# Fitting a nanobody to CysO-cysteine peptidase

The nanobody covers a patch of bacterial CysO-cysteine peptidase where a helix bearing both hydrophobic and acidic side chains lies beside a loop rich in aromatic residues. All structures and binding outcomes here come from computer prediction, not measurement.

Target: MLRIPDDLYREMVEHGLREFPNEACGLLAGRDGVPVRFFAMRNLDASPVSYRLDPKEQLRVFDLMDEEGWDLLGIFHTHTHSEAYPSETDLRLAFYPDAYYLVMSLSDRERPELRAFRIVDGEVTEEELEIG

Starting nanobody: EVQLQASGGGFVQPGGSLRLSCAASGSTFSRLARGWFRQAPGKEREFVSAINTGSSSYSYYADSVKGRFTISRDNSKNTVYLQMNSLRAEDTATYYCAPVLNGLFGDDYDYWGQGTQVTVSS

The predicted pose of the binder on its target:
Amino acid sequence: MLRIPDDLYREMVEHGLREFPNEACGLLAGRDGVPVRFFAMRNLDASPVSYRLDPKEQLRVFDLMDEEGWDLLGIFHTHTHSEAYPSETDLRLAFYPDAYYLVMSLSDRERPELRAFRIVDGEVTEEELEIG
Amino acid sequence: EVQLQASGGGFVQPGGSLRLSCAASGSTFSRLARGWFRQAPGKEREFVSAINTGSSSYSYYADSVKGRFTISRDNSKNTVYLQMNSLRAEDTATYYCAPVLNGLFGDDYDYWGQGTQVTVSS
């Protein structure tokens, strides 16, 4: 189970809406399984159907997490026209089995849908998600 | 600036083997998934293989190398290896080790270092 505080959830939604119709992406830092900070990040693809994190930003975020004693808790992206579920491409590129893969659907921008998954050895397991 | 260096390249005959090493020189890179990429002259960089960060090793391979190449890692040495067997002329390229998070990196070679040359020729 993952509990995301309202303020961090709001940051994810705002970032997703700000980048729409392109996919938004970001990283969620945590400590002991508790979210502490969301890093809204640039999608280098600038695309409505794919995302790619900036490697320099990724390294800066990982440096900060090391300084703060934080772990990579989640990897976030949006789907602008499809359901909140990892695509085949998302599965093939899932290299972080200990992180939550957070997928938000903005197919209805007035009602964003966020789901959380673990992806291990190409297999997807949905995890319980609680906002607030 | 570059904290990740590939080594172990060389000249080898077709059918031969080489083992490449990718050692991290900084704490930040030890927590990143790492992959191998290669670039032949006049071609775009292509994905070769990647290994996850979890306690269980999950390996990913481009179709062109499946069954011939094996990626592994030694967490105690903060090093990722690429064992290349049954080498072919088309494997000739500069091989780069780089961090991976959901996608390919661009052509930012300043970030990845110089790579290591593998040449397969009779």

Numbering runs sequentially along each chain, without an antibody scheme. Mutations are always in the nanobody, and each variant is built on and compared with the parent sequence, the best design so far.

## 1. N102L + D108G

In CDR3, Asn102 rests against target Tyr51 and Leu93, while Asp108 has no stable contact. What do leucine and glycine do here?

Prediction: The modelled interface holds level, so the parent sequence stays. Leu102 reaches target Leu27, Leu53, Ile75 and Tyr96, but nanobody Leu101 loses Ile75 and Tyr96. The neighbours may simply be trading places.

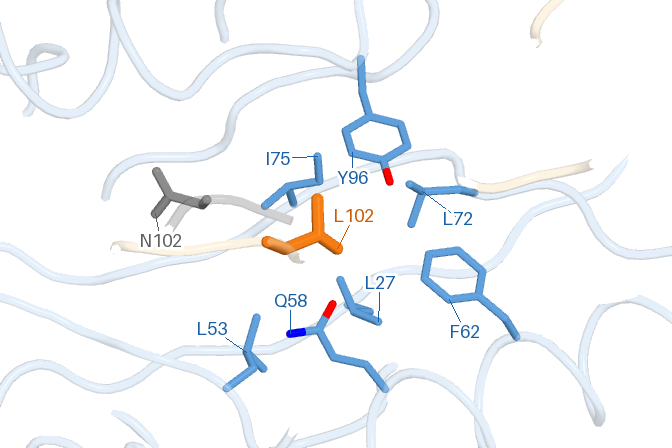
N102L near target Leu27, Leu53, Ile75 and Tyr96, with the old side chain gray, the new one orange and target residues blue. In every panel, a dashed line is a polar contact in that particular model; the description keeps to bonds found in a majority of the models.

## 2. T28N + L101Y

Thr28 in CDR1 touches target Phe62 and hydrogen-bonds to Asp63 and Asp66. Leu101 nestles among target Leu53, Gln58, Ile75 and Tyr96. How do asparagine and tyrosine compare?

Prediction: The modelled interface deteriorates. Asn28 only touches Asp66, and Tyr101 lies against target Pro55 and Gln58. Lost hydrogen bonds and vacated hydrophobic surface could both contribute.

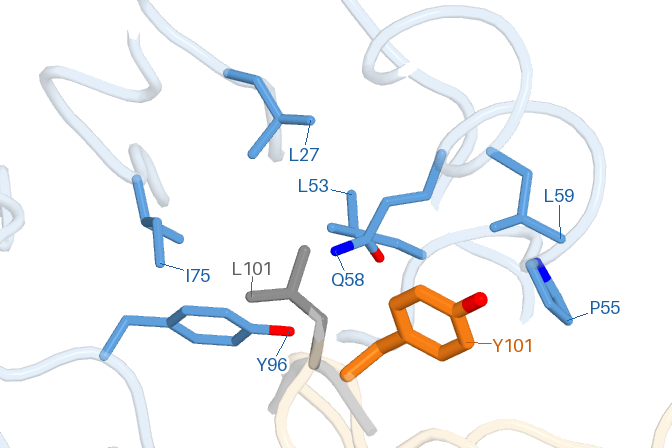
L101Y with target Leu53, Pro55, Gln58, Ile75 and Tyr96.

## 3. T28R + Y58N

Thr28 bonds to the target's helix aspartates, and Tyr58 in CDR2 covers target Pro97, Val120 and Asp121. What follows from adding a charge and removing a ring?

Prediction: Predicted binding is essentially unchanged. Arg28 forms a salt bridge with Asp63, while Asn58 keeps only Asp121. Gain and loss may cancel.

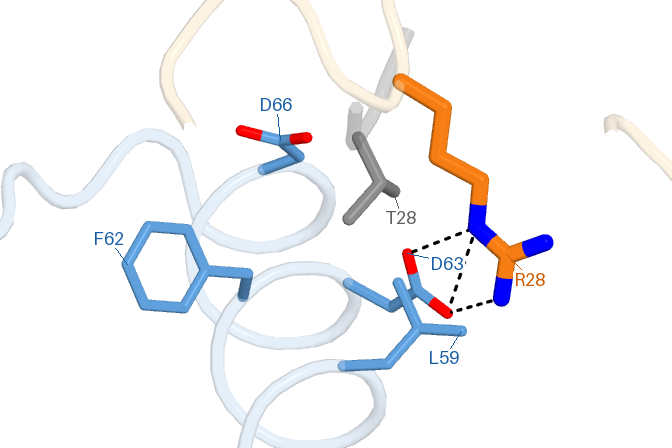
T28R with target Leu59, Phe62, Asp63 and Asp66.

## 4. T28L + R31F + Y111M

Beside Thr28 and its hydrogen bonds, Arg31 pairs with target Asp66 and bonds to the Trp70 backbone. Tyr111 in CDR3 touches target Pro55, Lys56 and Leu59. How do nonpolar replacements fare?

Prediction: The modelled interface is about as good as before. Leu28 and Phe31 merely graze the target, and Met111 retains Leu59. The contacts do not explain why these losses are tolerated.

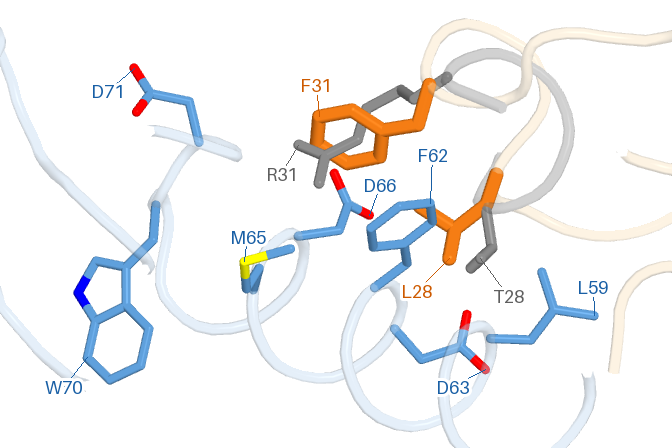
R31F and T28L with target Phe62, Asp63, Asp66 and Trp70.

## 5. F29L + L101F + G106T

Phe29 leans on target Leu59, Leu101 sits by target Leu53, Gln58, Ile75 and Tyr96, and Gly106 brushes target Arg52. What happens when their sizes change?

Prediction: Little changes in predicted binding. Leu29 and Thr106 lack stable contacts, and Phe101 keeps only Gln58. A new salt bridge from nanobody Asp110 to target Lys56 may help compensate.

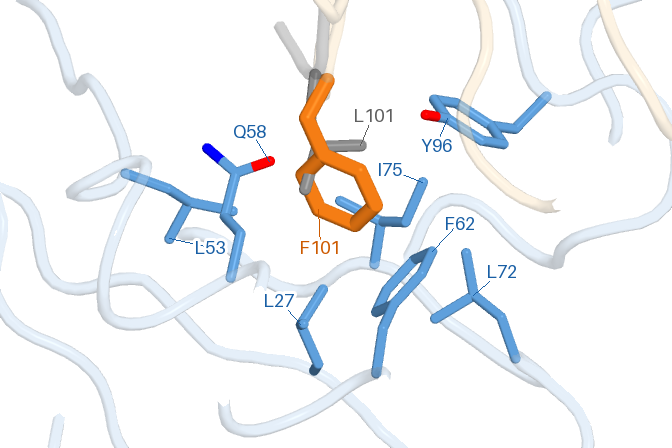
L101F with target Leu53, Gln58, Ile75 and Tyr96.

## 6. N52W + L101N

Asn52 in CDR2 lies against target Phe95 and Pro97, and Leu101 occupies a largely hydrophobic hollow. How do a bulky ring and a polar amide suit these sites?

Prediction: The pair is predicted to diminish binding. Trp52 meets target Tyr96, Pro97 and Asp98 but leaves Phe95. Asn101 hydrogen-bonds to target Gln58, which probably cannot make up for losing Ile75 and Tyr96.

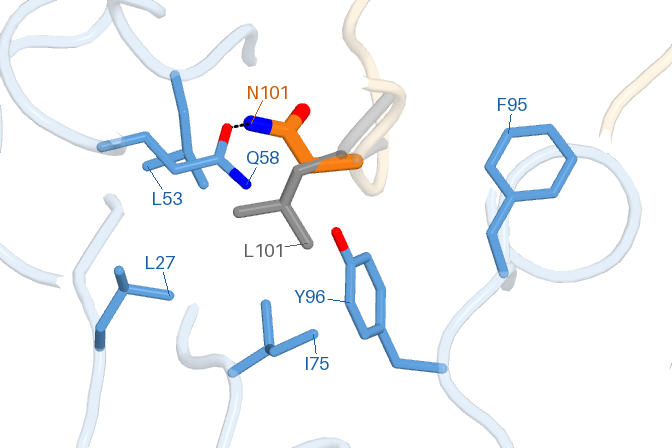
L101N with target Leu53, Gln58, Ile75 and Tyr96.

## 7. S57I + F105L

Ser57 in CDR2 has no lasting contact, and Phe105 in CDR3 skims target Arg52. Do such peripheral positions matter?

Prediction: The modelled interface improves, and this variant becomes the parent sequence. Ile57 only brushes target Asp121, and Leu105 has no stable partner. The benefit may be indirect, since nanobody Tyr58 now touches target Arg92 and bonds to its backbone, and nanobody Ser56 meets Pro97.

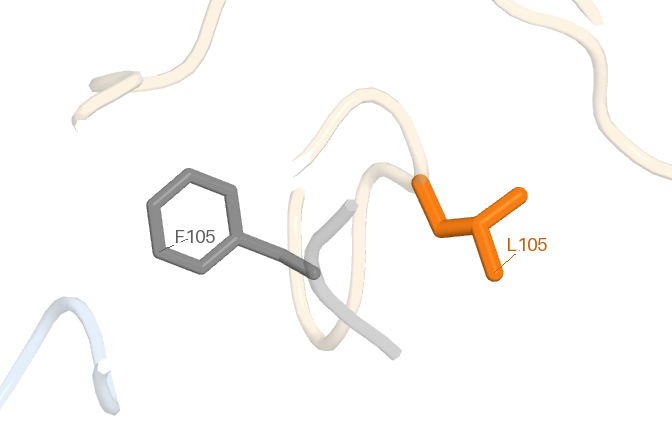
F105L, with the old nanobody overlaid on the new pose and no target residue near enough to draw.

## 8. G54P + N102Q

Gly54 in CDR2 grazes target Asp98, while Asn102 now hydrogen-bonds to target Tyr51 and touches Leu93. What do a rigid residue and a longer amide bring?

Prediction: Expected binding diminishes. Gln102 keeps the Tyr51 bond and reaches target Ile75, but the nanobody shifts, and its Ala33 and Asn52 leave target Phe95. Pro54, itself out of contact, may distort CDR2.

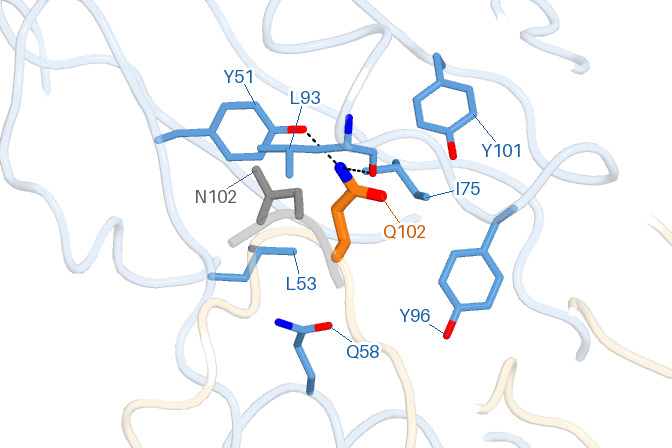
N102Q with target Tyr51, Gln58, Ile75 and Leu93.

## 9. N52D + L101A

Asn52 now bonds to the backbone of target Phe95, and Leu101 touches target Leu53, Gln58 and Tyr96. What is the effect of an acid and a methyl group?

Prediction: The modelled interface deteriorates sharply. Asp52 still touches Phe95 but loses the bond, likely because a carboxylate cannot donate one. Ala101 reaches only Leu53, probably leaving a gap.

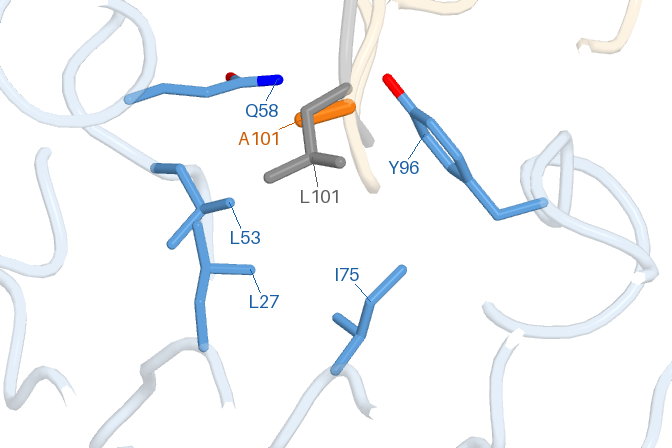
L101A with target Leu53, Gln58 and Tyr96.

## 10. G54R + L104A

Gly54 is close to target Asp98, and Leu104 in CDR3 rests on target Leu93. How does arginine combine with alanine?

Prediction: Together they are predicted to diminish binding. Arg54 forms a salt bridge with Asp98, but Ala104 trades Leu93 for target Arg52. Lost hydrophobic contact, or lost glycine flexibility, may outweigh the charge pair.

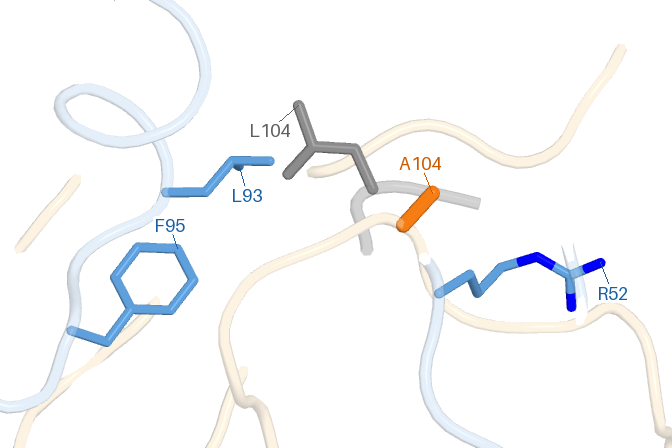
L104A with target Arg52, Leu93 and Phe95.

## 11. N52E + S55A + D107E

Asn52 bonds to the target's Phe95 backbone, Ser55 bonds to target Asp98, and Asp107 pairs with target Arg52. How do these modest chemical changes play out?

Prediction: A large deterioration appears in the modelled interface. Glu52 loses the Phe95 bond, Ala55 holds Asp98 only through its backbone, and Glu107 lacks the salt bridge. As in variant 9, an acid beside Phe95 is a suspect, though not isolated.

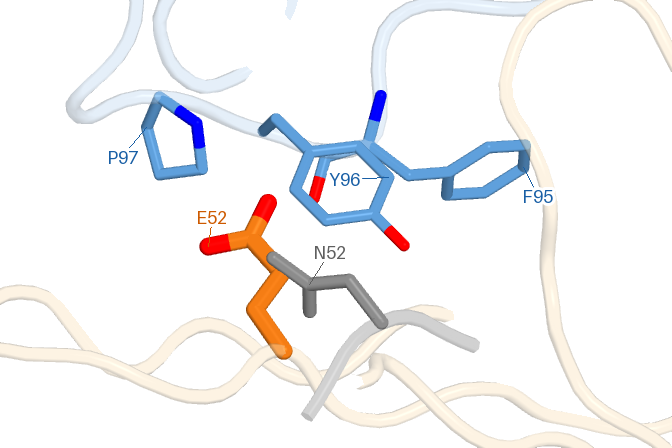
N52E with target Phe95, Tyr96 and Pro97.

## 12. R31T + I57P

Arg31 engages target Asp66 and Trp70, while Ile57 brushes target Asp121. What do threonine and proline change?

Prediction: The modelled interface deteriorates. Thr31 loses the salt bridge and hydrogen bond, and Pro57 has no stable contact. Because variant 4 tolerates losing Arg31, the smaller side chain or a constrained CDR2 may matter more than charge.

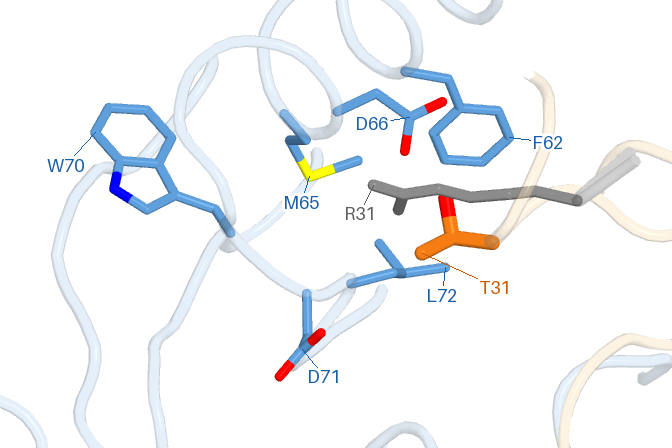
R31T with target Phe62, Asp66 and Trp70.

## 13. R31S + N102G

Arg31 reaches target Asp66 and Trp70, and Asn102 contacts target Tyr51 and Leu93. What happens when both shrink?

Prediction: This variant is expected to diminish binding. Ser31 only skims target Phe62 and Tyr96, and Gly102 hardly meets Tyr51. Both seem too small to replace the lost contacts.

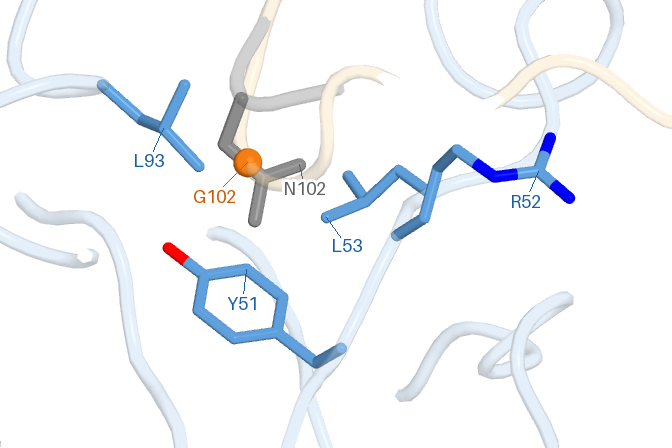
N102G with target Tyr51 and Leu93.

## 14. T28Y + Y111E

Thr28 touches target Leu59 and Phe62 and bonds to Asp63 and Asp66, while Tyr111 rests on target Lys56. How do a ring and an acid perform?

Prediction: The modelled interface deteriorates, although Glu111 forms a salt bridge with Lys56. Tyr28 lies against Phe62 and Asp66 without hydrogen bonds. Nanobody Ala33 and Asn52 also lose target Phe95, which may be the greater cost.

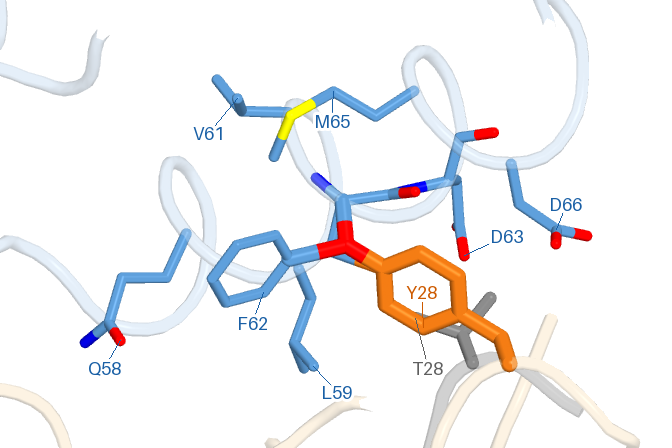
T28Y with target Leu59, Phe62, Asp63 and Asp66.

## 15. T53A + L101F + N102I

Thr53 in CDR2 now lacks a stable contact. Leu101 touches target Leu53, Gln58 and Tyr96, and Asn102 touches target Tyr51 and Leu93. What does this more hydrophobic combination do?

Prediction: It is predicted to boost binding and becomes the parent sequence. The nanobody shifts, and Ile102 settles among target Leu27, Leu53, Phe62, Ile75 and Tyr96, its backbone bonding to Gln58. Phe101 covers target Pro55, Gln58 and Leu59, while Ala53 stays out of contact. Positions 101 and 102 appear to complement each other, though no mutation is tested alone.

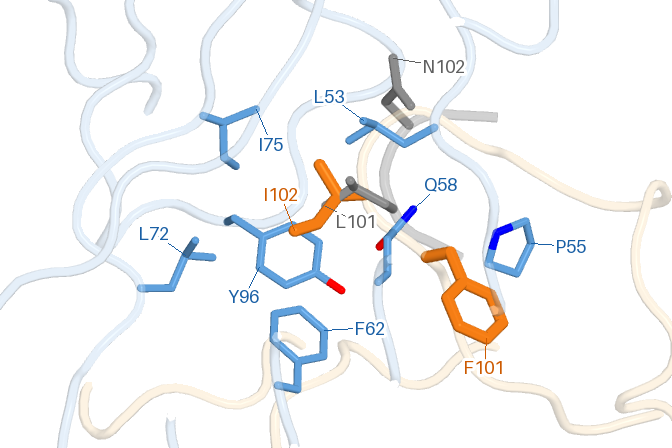
N102I and L101F with target Leu53, Pro55, Gln58, Phe62, Ile75 and Tyr96.

## What the target wants

The best design carries T53A + S57I + L101F + N102I + F105L, and its confidently modelled interface is far better than the starting one.

Final nanobody: EVQLQASGGGFVQPGGSLRLSCAASGSTFSRLARGWFRQAPGKEREFVSAINAGSSIYSYYADSVKGRFTISRDNSKNTVYLQMNSLRAEDTATYYCAPVFIGLLGDDYDYWGQGTQVTVSS

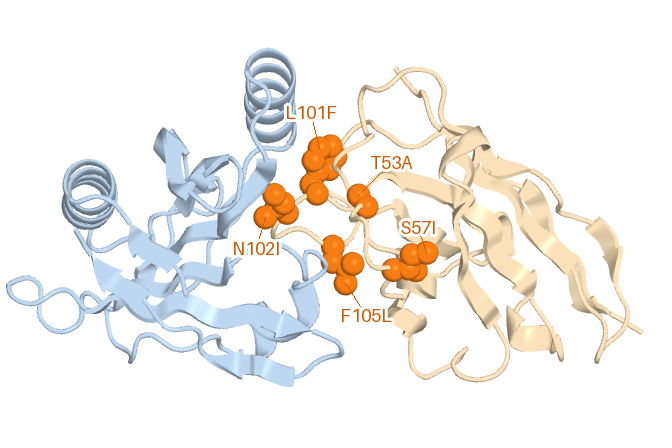
The final complex, with the target pale blue, the nanobody pale orange and side chains that differ from the start as orange spheres.

The predictions favor a branched hydrophobic residue at nanobody position 102, filling the hollow around target Leu53, Ile75 and Tyr96, together with phenylalanine at 101 against the helix. The target's Phe95–Pro97 loop is the other anchor. Nanobody Phe47, Ala50, Tyr60, Val100 and Leu105 surround Phe95, the backbones of Ala33 and Val100 bond to Tyr96, and Asn52 and Tyr58 cover Pro97. In CDR1, Arg31 suits target Asp66, although phenylalanine is tolerated in one combination.

The predictions disfavor acids or tryptophan at nanobody position 52, small or polar residues at 101, glycine or glutamine at 102, small residues at 31, and proline at 54 or 57. A new peripheral salt bridge is no guarantee of improvement. Since every variant combines mutations, these preferences remain inferences.